# Fitting a nanobody to a mixed hydrophobic and charged helical surface

The chemical problem at this site was that greasy and charged groups sat side by side. The target, S-adenosylmethionine decarboxylase proenzyme from Candidatus Curtissbacteria, presented helices carrying methionine, leucine and aromatic side chains among lysines and carboxylates. Covering nonpolar surface is generally favorable, while stripping water from nearby charges has a cost. All structures and binding effects described here were computed, not measured.

Target sequence: MQTKRYHIICDLKNCNEKIKDKQAIREFLEGFVKMLNMTILEGPIIAEGLPENPGLSAVVIIDYSDISVHSFTKYDEALIDIFSCKEFNKELALDYCLKFFGVDKENSRIKEIWWG

Starting nanobody: AVQLQASGGGFVQPGGSLRLSCAASGFVEEIAATGWFRQAPGKEREFVSAIVSPLGITYYADSVKGRFTISRDNSKNTVYLQMNSLRAEDTATYYCAAAGGSDGDLRIPENYGYWGQGTQVTVSS

Here is the predicted structure of the unmutated complex.
């Protein structure tokens, strides 16, 4: 099988105030891509949610697919999705998310998916 | 290119402390992670600690957790390893290393592309 997919989904609870700040979300994605030794091809693109479901949604296209983040500011939660055809350090990816948003590991849930 | 200089080694009694420094120069913007490794005579090089940019995420070998602290001063492009409660088994040549990317396991020396000269730490009565 020539194409592998490395996929991590992180659910974070009790996030700090950075989930409400567009510049912080941009910094999160840009720093994440650099840390993983990847290259941004497009974005980050950042959008605000509608008033009934407030939060920020952002995506960055990287040379190996994409990273997205969706914050749910009413609940202080975030969902981060890292999808890549290049293998990456999963422990470090989770730790980056936890540290950036100030989340203790017990307030996180991670799902790892390999598919190809 | 990146150049690394490790310093701060010396002789210390058991229970004592030392602080190692790893000063980086050159294209320091390329550094994603800095690690400390050590090698005692007749043994393989072993992982001690690493710190990852930009957030300062840290990792420690189990044998040093609670006794060693890695830190970074970005204004000086220097990574420090504070070593407390030193033991005879901490005696080794300590090497700092840097990686341009963090995509591999940071406990593995082969994932680091830049290496400093060693600094000797000797813990003895």
């Amino acid at each position: 099988m020539q194409t592998k997919r490395y996929h991590i989904i992180c659910d974070l609870k009790n996030c700090n105030e950075k989930i409400k700040d567009k510049q912080a979300i941009r910094e999160f994605l840009e720093g994440f891509v650099k840390m993983l030794n990847m290259t941004i091809l497009e974005g980050p693109i950042i959008a605000e949610g509608l008033p009934e479901n407030p939060g920020l949604s952002a995506v960055v296209i990287i040379d190996y697919s994409d990273i997205s983040v969706h914050s749910f500011t009413k609940y202080d939660e975030a969902l981060i999705d890292i999808f890549s055809c290049k293998e990456f350090n999963k422990e470090l990816a989770l730790d980056y998310c936890l540290k950036f948003f100030g989340v203790d590991k017990e307030n996180s849930r991670i799902k790892e998916i390999w598919w190809g | 290119a990146v150049q690394l200089q490790a310093s701060g080694g010396g002789f210390v009694q058991p229970g004592g402390s030392l602080r190692l420094s790893c000063a980086a120069s050159g294209f320091v913007e390329e550094i994603a992670a800095t690690g400390w490794f050590r090698q005692a005579p007749g043994k393989e090089r072993e992982f001690v600690s690493a710190i990852v940019s930009p957030l300062g995420i840290t990792y420690y070998a189990d044998s040093v957790k609670g006794r060693f602290t890695i830190s970074r001063d970005n204004s000086k492009n220097t990574v420090y390893l504070q070593m407390n409660s030193l033991r005879a088994e901490d005696t080794a040549t300590y090497y700092c290393a840097a990686a341009g990317g963090s995509d591999g396991d940071l406990r593995i020396p082969e994932n680091y592309g830049y290496w400093g000269q060693g600094t000797q730490v000797t813990v003895s009565s």

Numbering runs sequentially along each chain, without an antibody scheme. In the starting model, the binder's CDR2 lay against target M35 and the helix spanning E91 to F100, while CDR3 reached target M35, K86, N89 and E91.

## Round 1: I to K at position 57

In silico, I to K at position 57 left affinity far below that of the starting design. This CDR2 isoleucine had nestled against target L92, D95, Y96 and K99, and the lysine variant could not be placed reliably. Although target D95 offered a possible partner, a partly buried charge near target K99 was presumably a poor exchange for hydrophobic packing. I57 stayed.

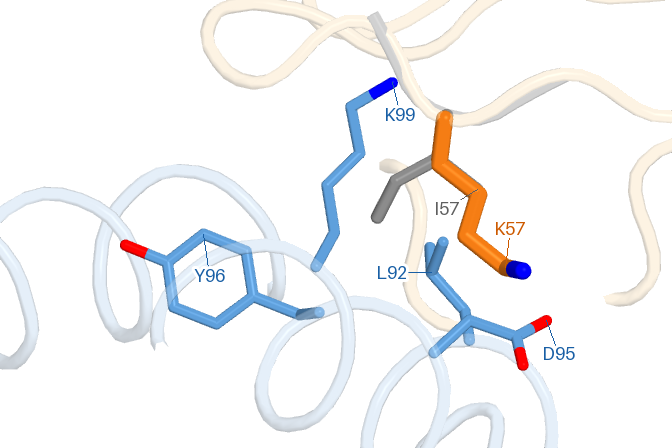
I to K at position 57, laid onto the earlier design's pose, with the old side chain gray, the new one orange and target L92, D95, Y96 and K99 blue. The close-ups each come from a single predicted structure, whose polar contacts are dashed; the text counts only contacts that most of the models share.

## Round 2: R to T at position 107

Basically, R to T at position 107 pushed predicted binding downward. The CDR3 arginine had formed a salt bridge with target E91, and the variant gave no dependable binding geometry. Threonine is short and neutral, so the missing charge pair was the likely cost. R107 was kept.

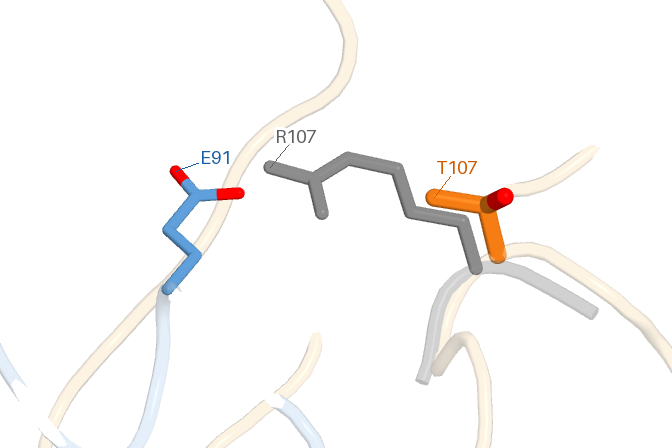
R to T at position 107, beside target E91.

## Round 3: P to M at position 54 and L to H at position 106

With P to M at position 54 and L to H at position 106, the interface was predicted to become much weaker. Binder P54 in CDR2 had only grazed target G31 and Y96, as binder L106 in CDR3 had grazed target N89. Such light contacts did not explain the drop, and the variant's placement was uncertain. Proline may have held its loop in shape, but neither substitution was tested alone, and both were dropped.

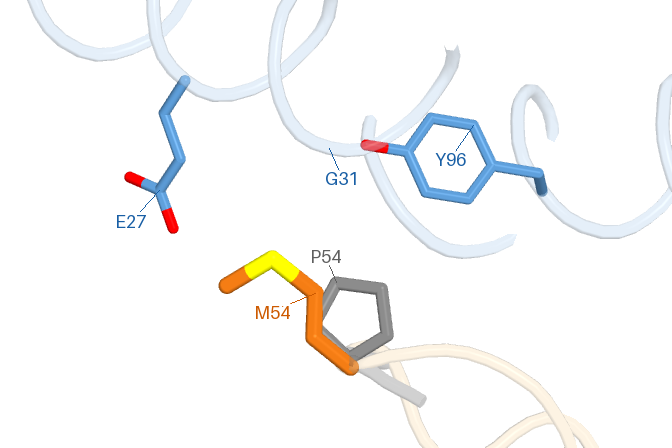
P to M at position 54, laid onto the earlier design's pose, with target E27, G31 and Y96.

## Round 4: L to G at position 55

By the prediction, L to G at position 55 probably left the binder holding the target far less tightly. The CDR2 leucine had rested against target Y96, K99 and F100, with its backbone hydrogen-bonded to that lysine. No convincing complex emerged with glycine, which removes the side chain and may also have loosened the loop. The starting design remained the best so far.

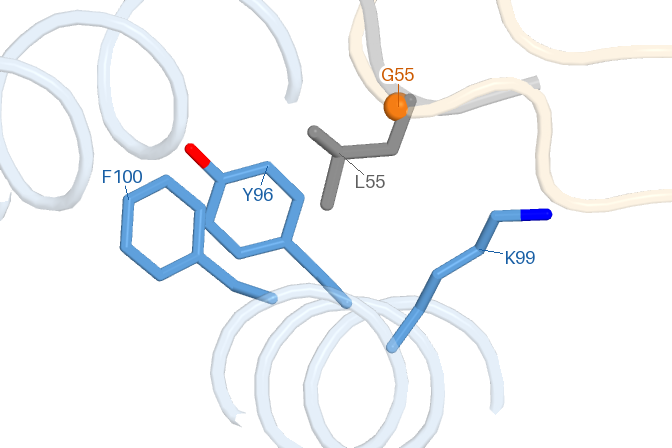
L to G at position 55, laid onto the earlier design's pose, with target Y96, K99 and F100.

## Round 5: S to A at position 102

The verdict on S to A at position 102 was improved computed affinity over the starting design. This CDR3 serine had touched target M35 and hydrogen-bonded to its backbone through both main chain and side chain. Alanine kept only the main-chain bond, while neighboring binder D103 gained contact with target L36 and N37.

A hydroxyl at an interface must repay the cost of leaving water. This one perhaps did not, or its removal let the loop settle closer. A102 was carried forward.

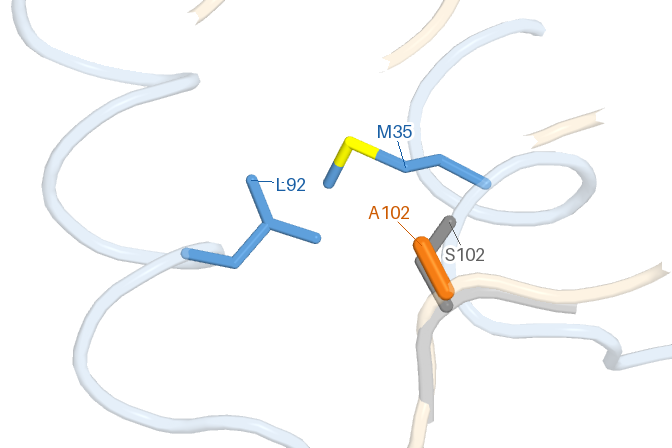
S to A at position 102, with target M35 and L92.

## Round 6: I to L at position 57

In silico, I to L at position 57 gave affinity on par with the best design so far. Leucine preserved the contacts with target L92, D95 and Y96 and also reached K99, while binder P54 settled against target Y96. However, binder Y59 and R107 lost their interactions with target E91, and binder D103 left target N37. The gains and losses apparently balanced, and I57 was retained.

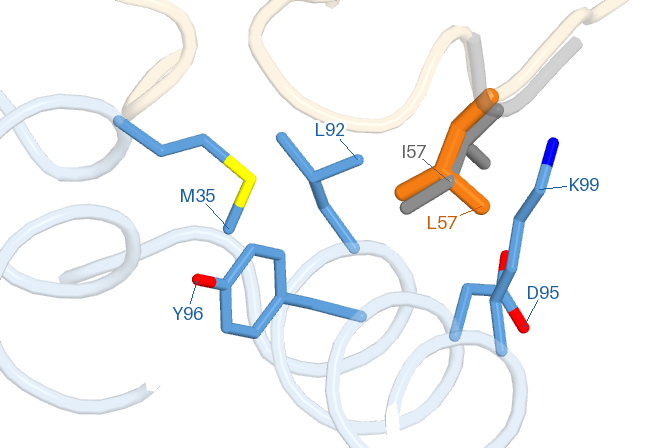
I to L at position 57, among target M35, L92, D95, Y96 and K99.

## Round 7: I to T at position 57 and Y to F at position 59

Together, I to T at position 57 and Y to F at position 59 drove modelled binding sharply downward. Binder I57 had covered target L92, D95 and Y96, while binder Y59 had lain along target E91, L92 and D95, hydrogen-bonding to the aspartate. The variant had no trustworthy pose. Threonine offers less nonpolar surface and phenylalanine lacks the hydroxyl, so either could have contributed. Neither was kept.

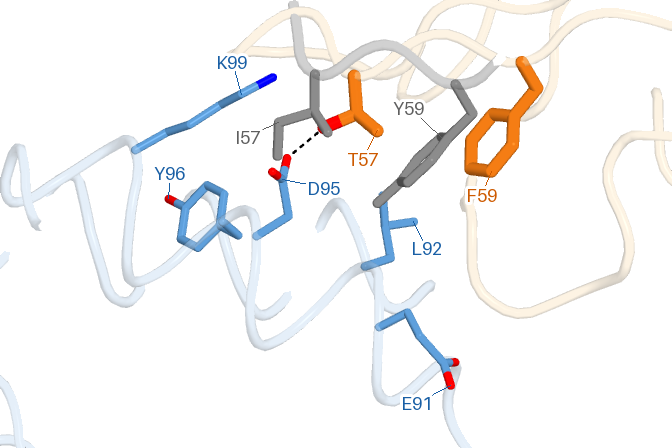
I to T at position 57 and Y to F at position 59, with target E91, L92, D95, Y96 and K99.

## Round 8: A to V at position 32 and G to D at position 56

Under A to V at position 32 and G to D at position 56, the interface was expected to become stronger. In CDR1, alanine had made no consistent contact, whereas valine reached target M35. In CDR2, aspartate preserved glycine's backbone hydrogen bond to target K99.

Valine plausibly added hydrophobic burial, and a negative charge may have suited the nearby lysine, although no salt bridge appeared. The credit could not be divided. Both joined A102 in the best design so far.

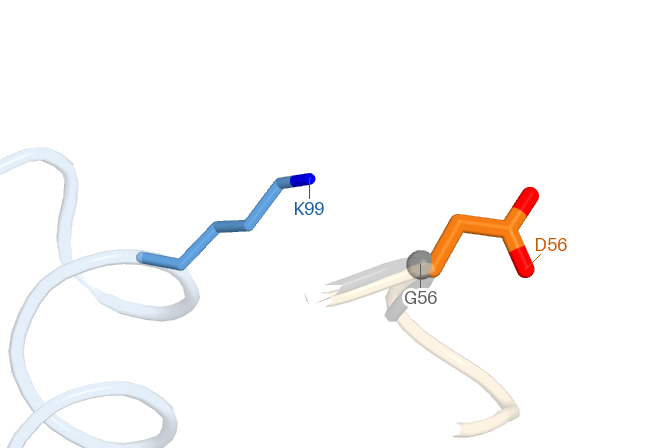
G to D at position 56, beside target K99.

## Round 9: L to P at position 55

L to P at position 55 left the binder gripping much less tightly in the prediction. Proline still touched target Y96, K99 and F100, but the backbone hydrogen bonds from binder positions 55 and 56 to target K99 disappeared. Binder Y59 also lost contact with target E91, and binder D103 lost its main-chain bond to target N89. Proline's ring probably constrained the backbone unfavorably, even with the same neighbors in reach. L55 stayed.

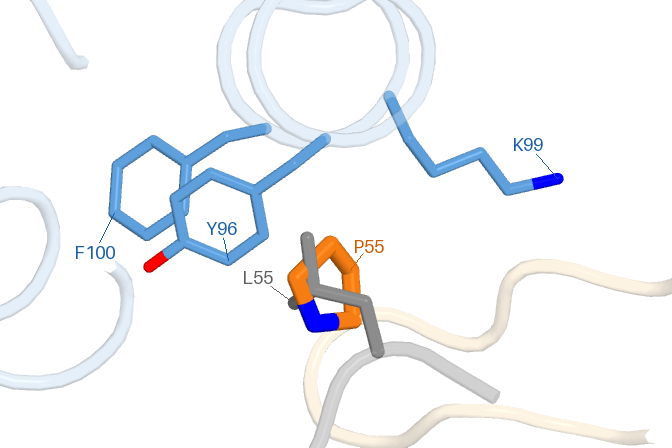
L to P at position 55, with target Y96, K99 and F100.

## Round 10: A to L at position 33 and I to L at position 57

For A to L at position 33 with I to L at position 57, predicted affinity stayed about level with the best design so far. CDR1 position 33 made no lasting contact with either side chain. Binder L57 again added target K99 to the isoleucine's contacts, and binder P54 met target Y96, but binder D103 lost its main-chain bond to target N89. As in round 6, a similarly sized aliphatic residue seemed acceptable at 57. Neither substitution was adopted.

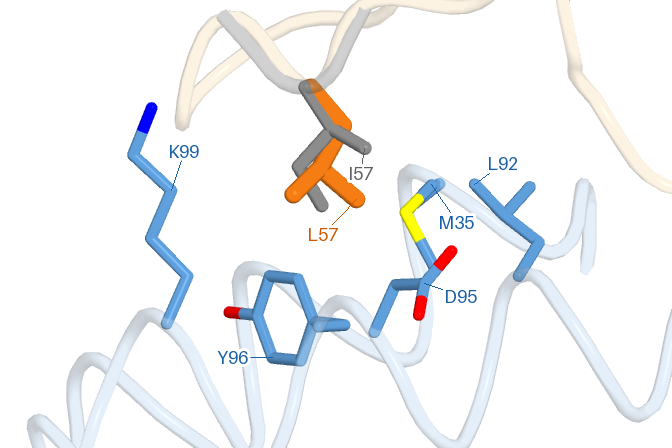
I to L at position 57, with target M35, L92, D95, Y96 and K99.

## Round 11: Y to A at position 59 and D to L at position 105

Put simply, Y to A at position 59 with D to L at position 105 sent computed binding far down. Alanine gave up the tyrosine's contacts with target E91, L92 and D95, including the hydrogen bond. CDR3 position 105 only brushed target N89 before and after. The main-chain bond from binder D103 to target N89 and the salt bridge from binder R107 to target E91 also vanished.

Losing the ring seemed the more direct explanation, though the new leucine could have disturbed CDR3. Both substitutions were discarded.

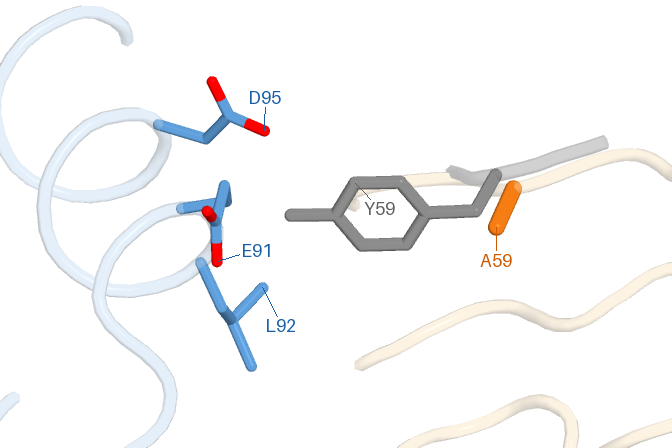
Y to A at position 59, with target E91, L92 and D95.

## Round 12: V to F at position 52 and D to W at position 56

With V to F at position 52 and D to W at position 56, the modelled interface became far weaker. Binder V52 had fitted against target M35 and L92, and the backbone of binder D56 had bonded to target K99. The variant could not be positioned with confidence. Either aromatic group might have crowded CDR2 off the surface, and the pair was rejected.

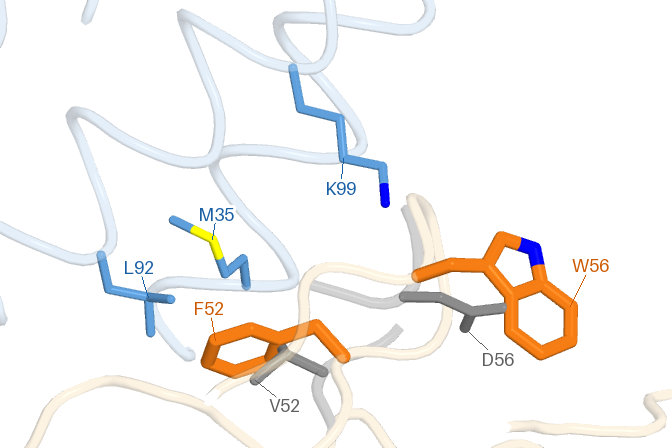
V to F at position 52 and D to W at position 56, with target M35, L92 and K99.

## Round 13: V to W at position 32

V to W at position 32 probably loosened binding, going by the prediction. Tryptophan kept valine's contact with target M35 and added target K34, so the contacts alone did not explain the decline. The large ring may have fitted awkwardly where a compact side chain sufficed. V32 was kept.

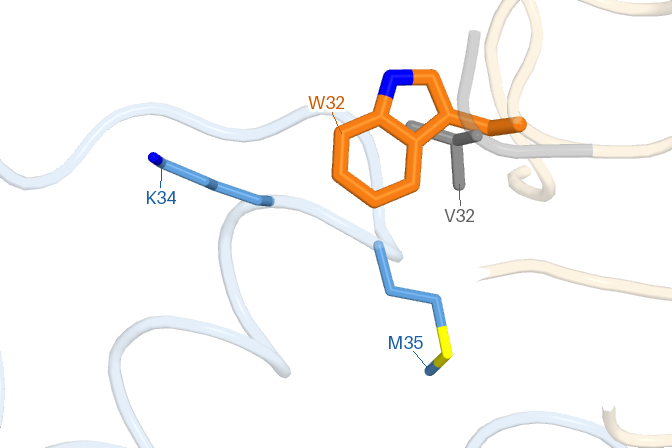
V to W at position 32, beside target K34 and M35.

## Round 14: L to P at position 55 and D to I at position 56

The result for L to P at position 55 with D to I at position 56 was greatly diminished predicted affinity versus the best design so far. Proline again met target Y96, K99 and F100, but both substituted positions lost their backbone bonds to target K99. Binder I56 merely skimmed that lysine, and new contact with it from binder I57 evidently did not compensate. Round 9 suggested that proline alone could account for the drop. Neither substitution went forward.

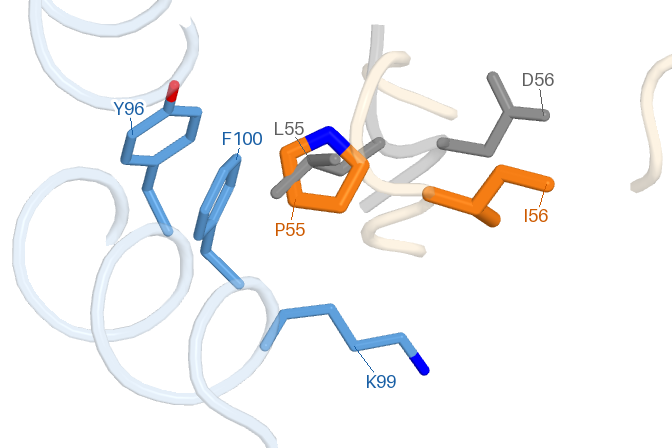
L to P at position 55 and D to I at position 56, with target Y96, K99 and F100.

## Round 15: Y to K at position 59

In silico, affinity with Y to K at position 59 declined relative to the best design so far. Lysine traded the tyrosine's packing and hydrogen bond for salt bridges to target E91 and D95. Binder P54 gained contact with target Y96, but binder R107 lost its bridge to target E91 and binder D103 left target L36. The lysine may have competed with the arginine, and exposed ion pairs likely repaid less than a ring covering target L92. Y59 stayed.

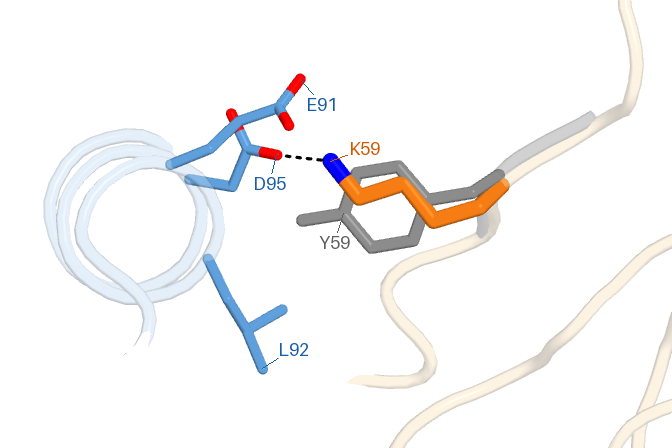
Y to K at position 59, with target E91, L92 and D95.

## What this target wants from a binder

The best design overall came from round 8 and carried A to V at position 32, G to D at position 56 and S to A at position 102. It was predicted to bind far better than the start, with moderate confidence in the modelled interface.

Final sequence: AVQLQASGGGFVQPGGSLRLSCAASGFVEEIVATGWFRQAPGKEREFVSAIVSPLDITYYADSVKGRFTISRDNSKNTVYLQMNSLRAEDTATYYCAAAGGADGDLRIPENYGYWGQGTQVTVSS

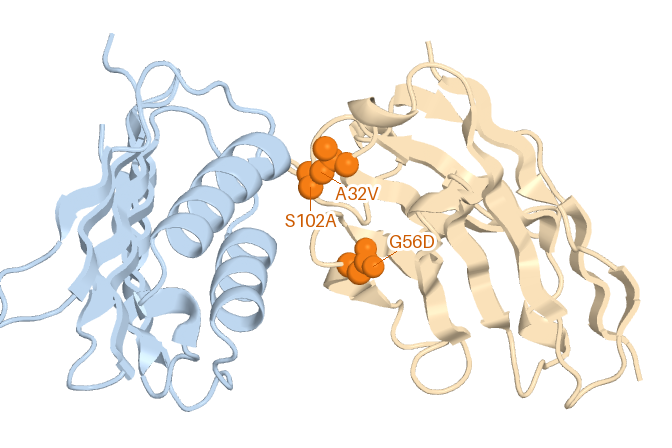
The whole final complex, with the target pale blue, the binder pale orange and the side chains that differ from the start as orange spheres.

The predictions favored a largely hydrophobic CDR2 face: leucine at 55 against target Y96, K99 and F100, isoleucine or leucine at 57, and tyrosine at 59 covering target L92 and bonding to D95. Compact valines at binder positions 32 and 52 met target M35, although the gain with V32 came alongside D56, and V52 was never changed alone. In CDR3, they favored alanine at 102 and arginine at 107 opposite target E91. Binder D103 and G104, both unvaried, supplied backbone bonds to target N89, with the aspartate also pairing with target K86.

The predictions argued against lysine at binder position 57 or 59, glycine or proline at 55, tryptophan at 32, and paired aromatics at 52 and 56. Overall, they favored well-fitted nonpolar side chains on a loop whose backbone could still hydrogen-bond to target K99.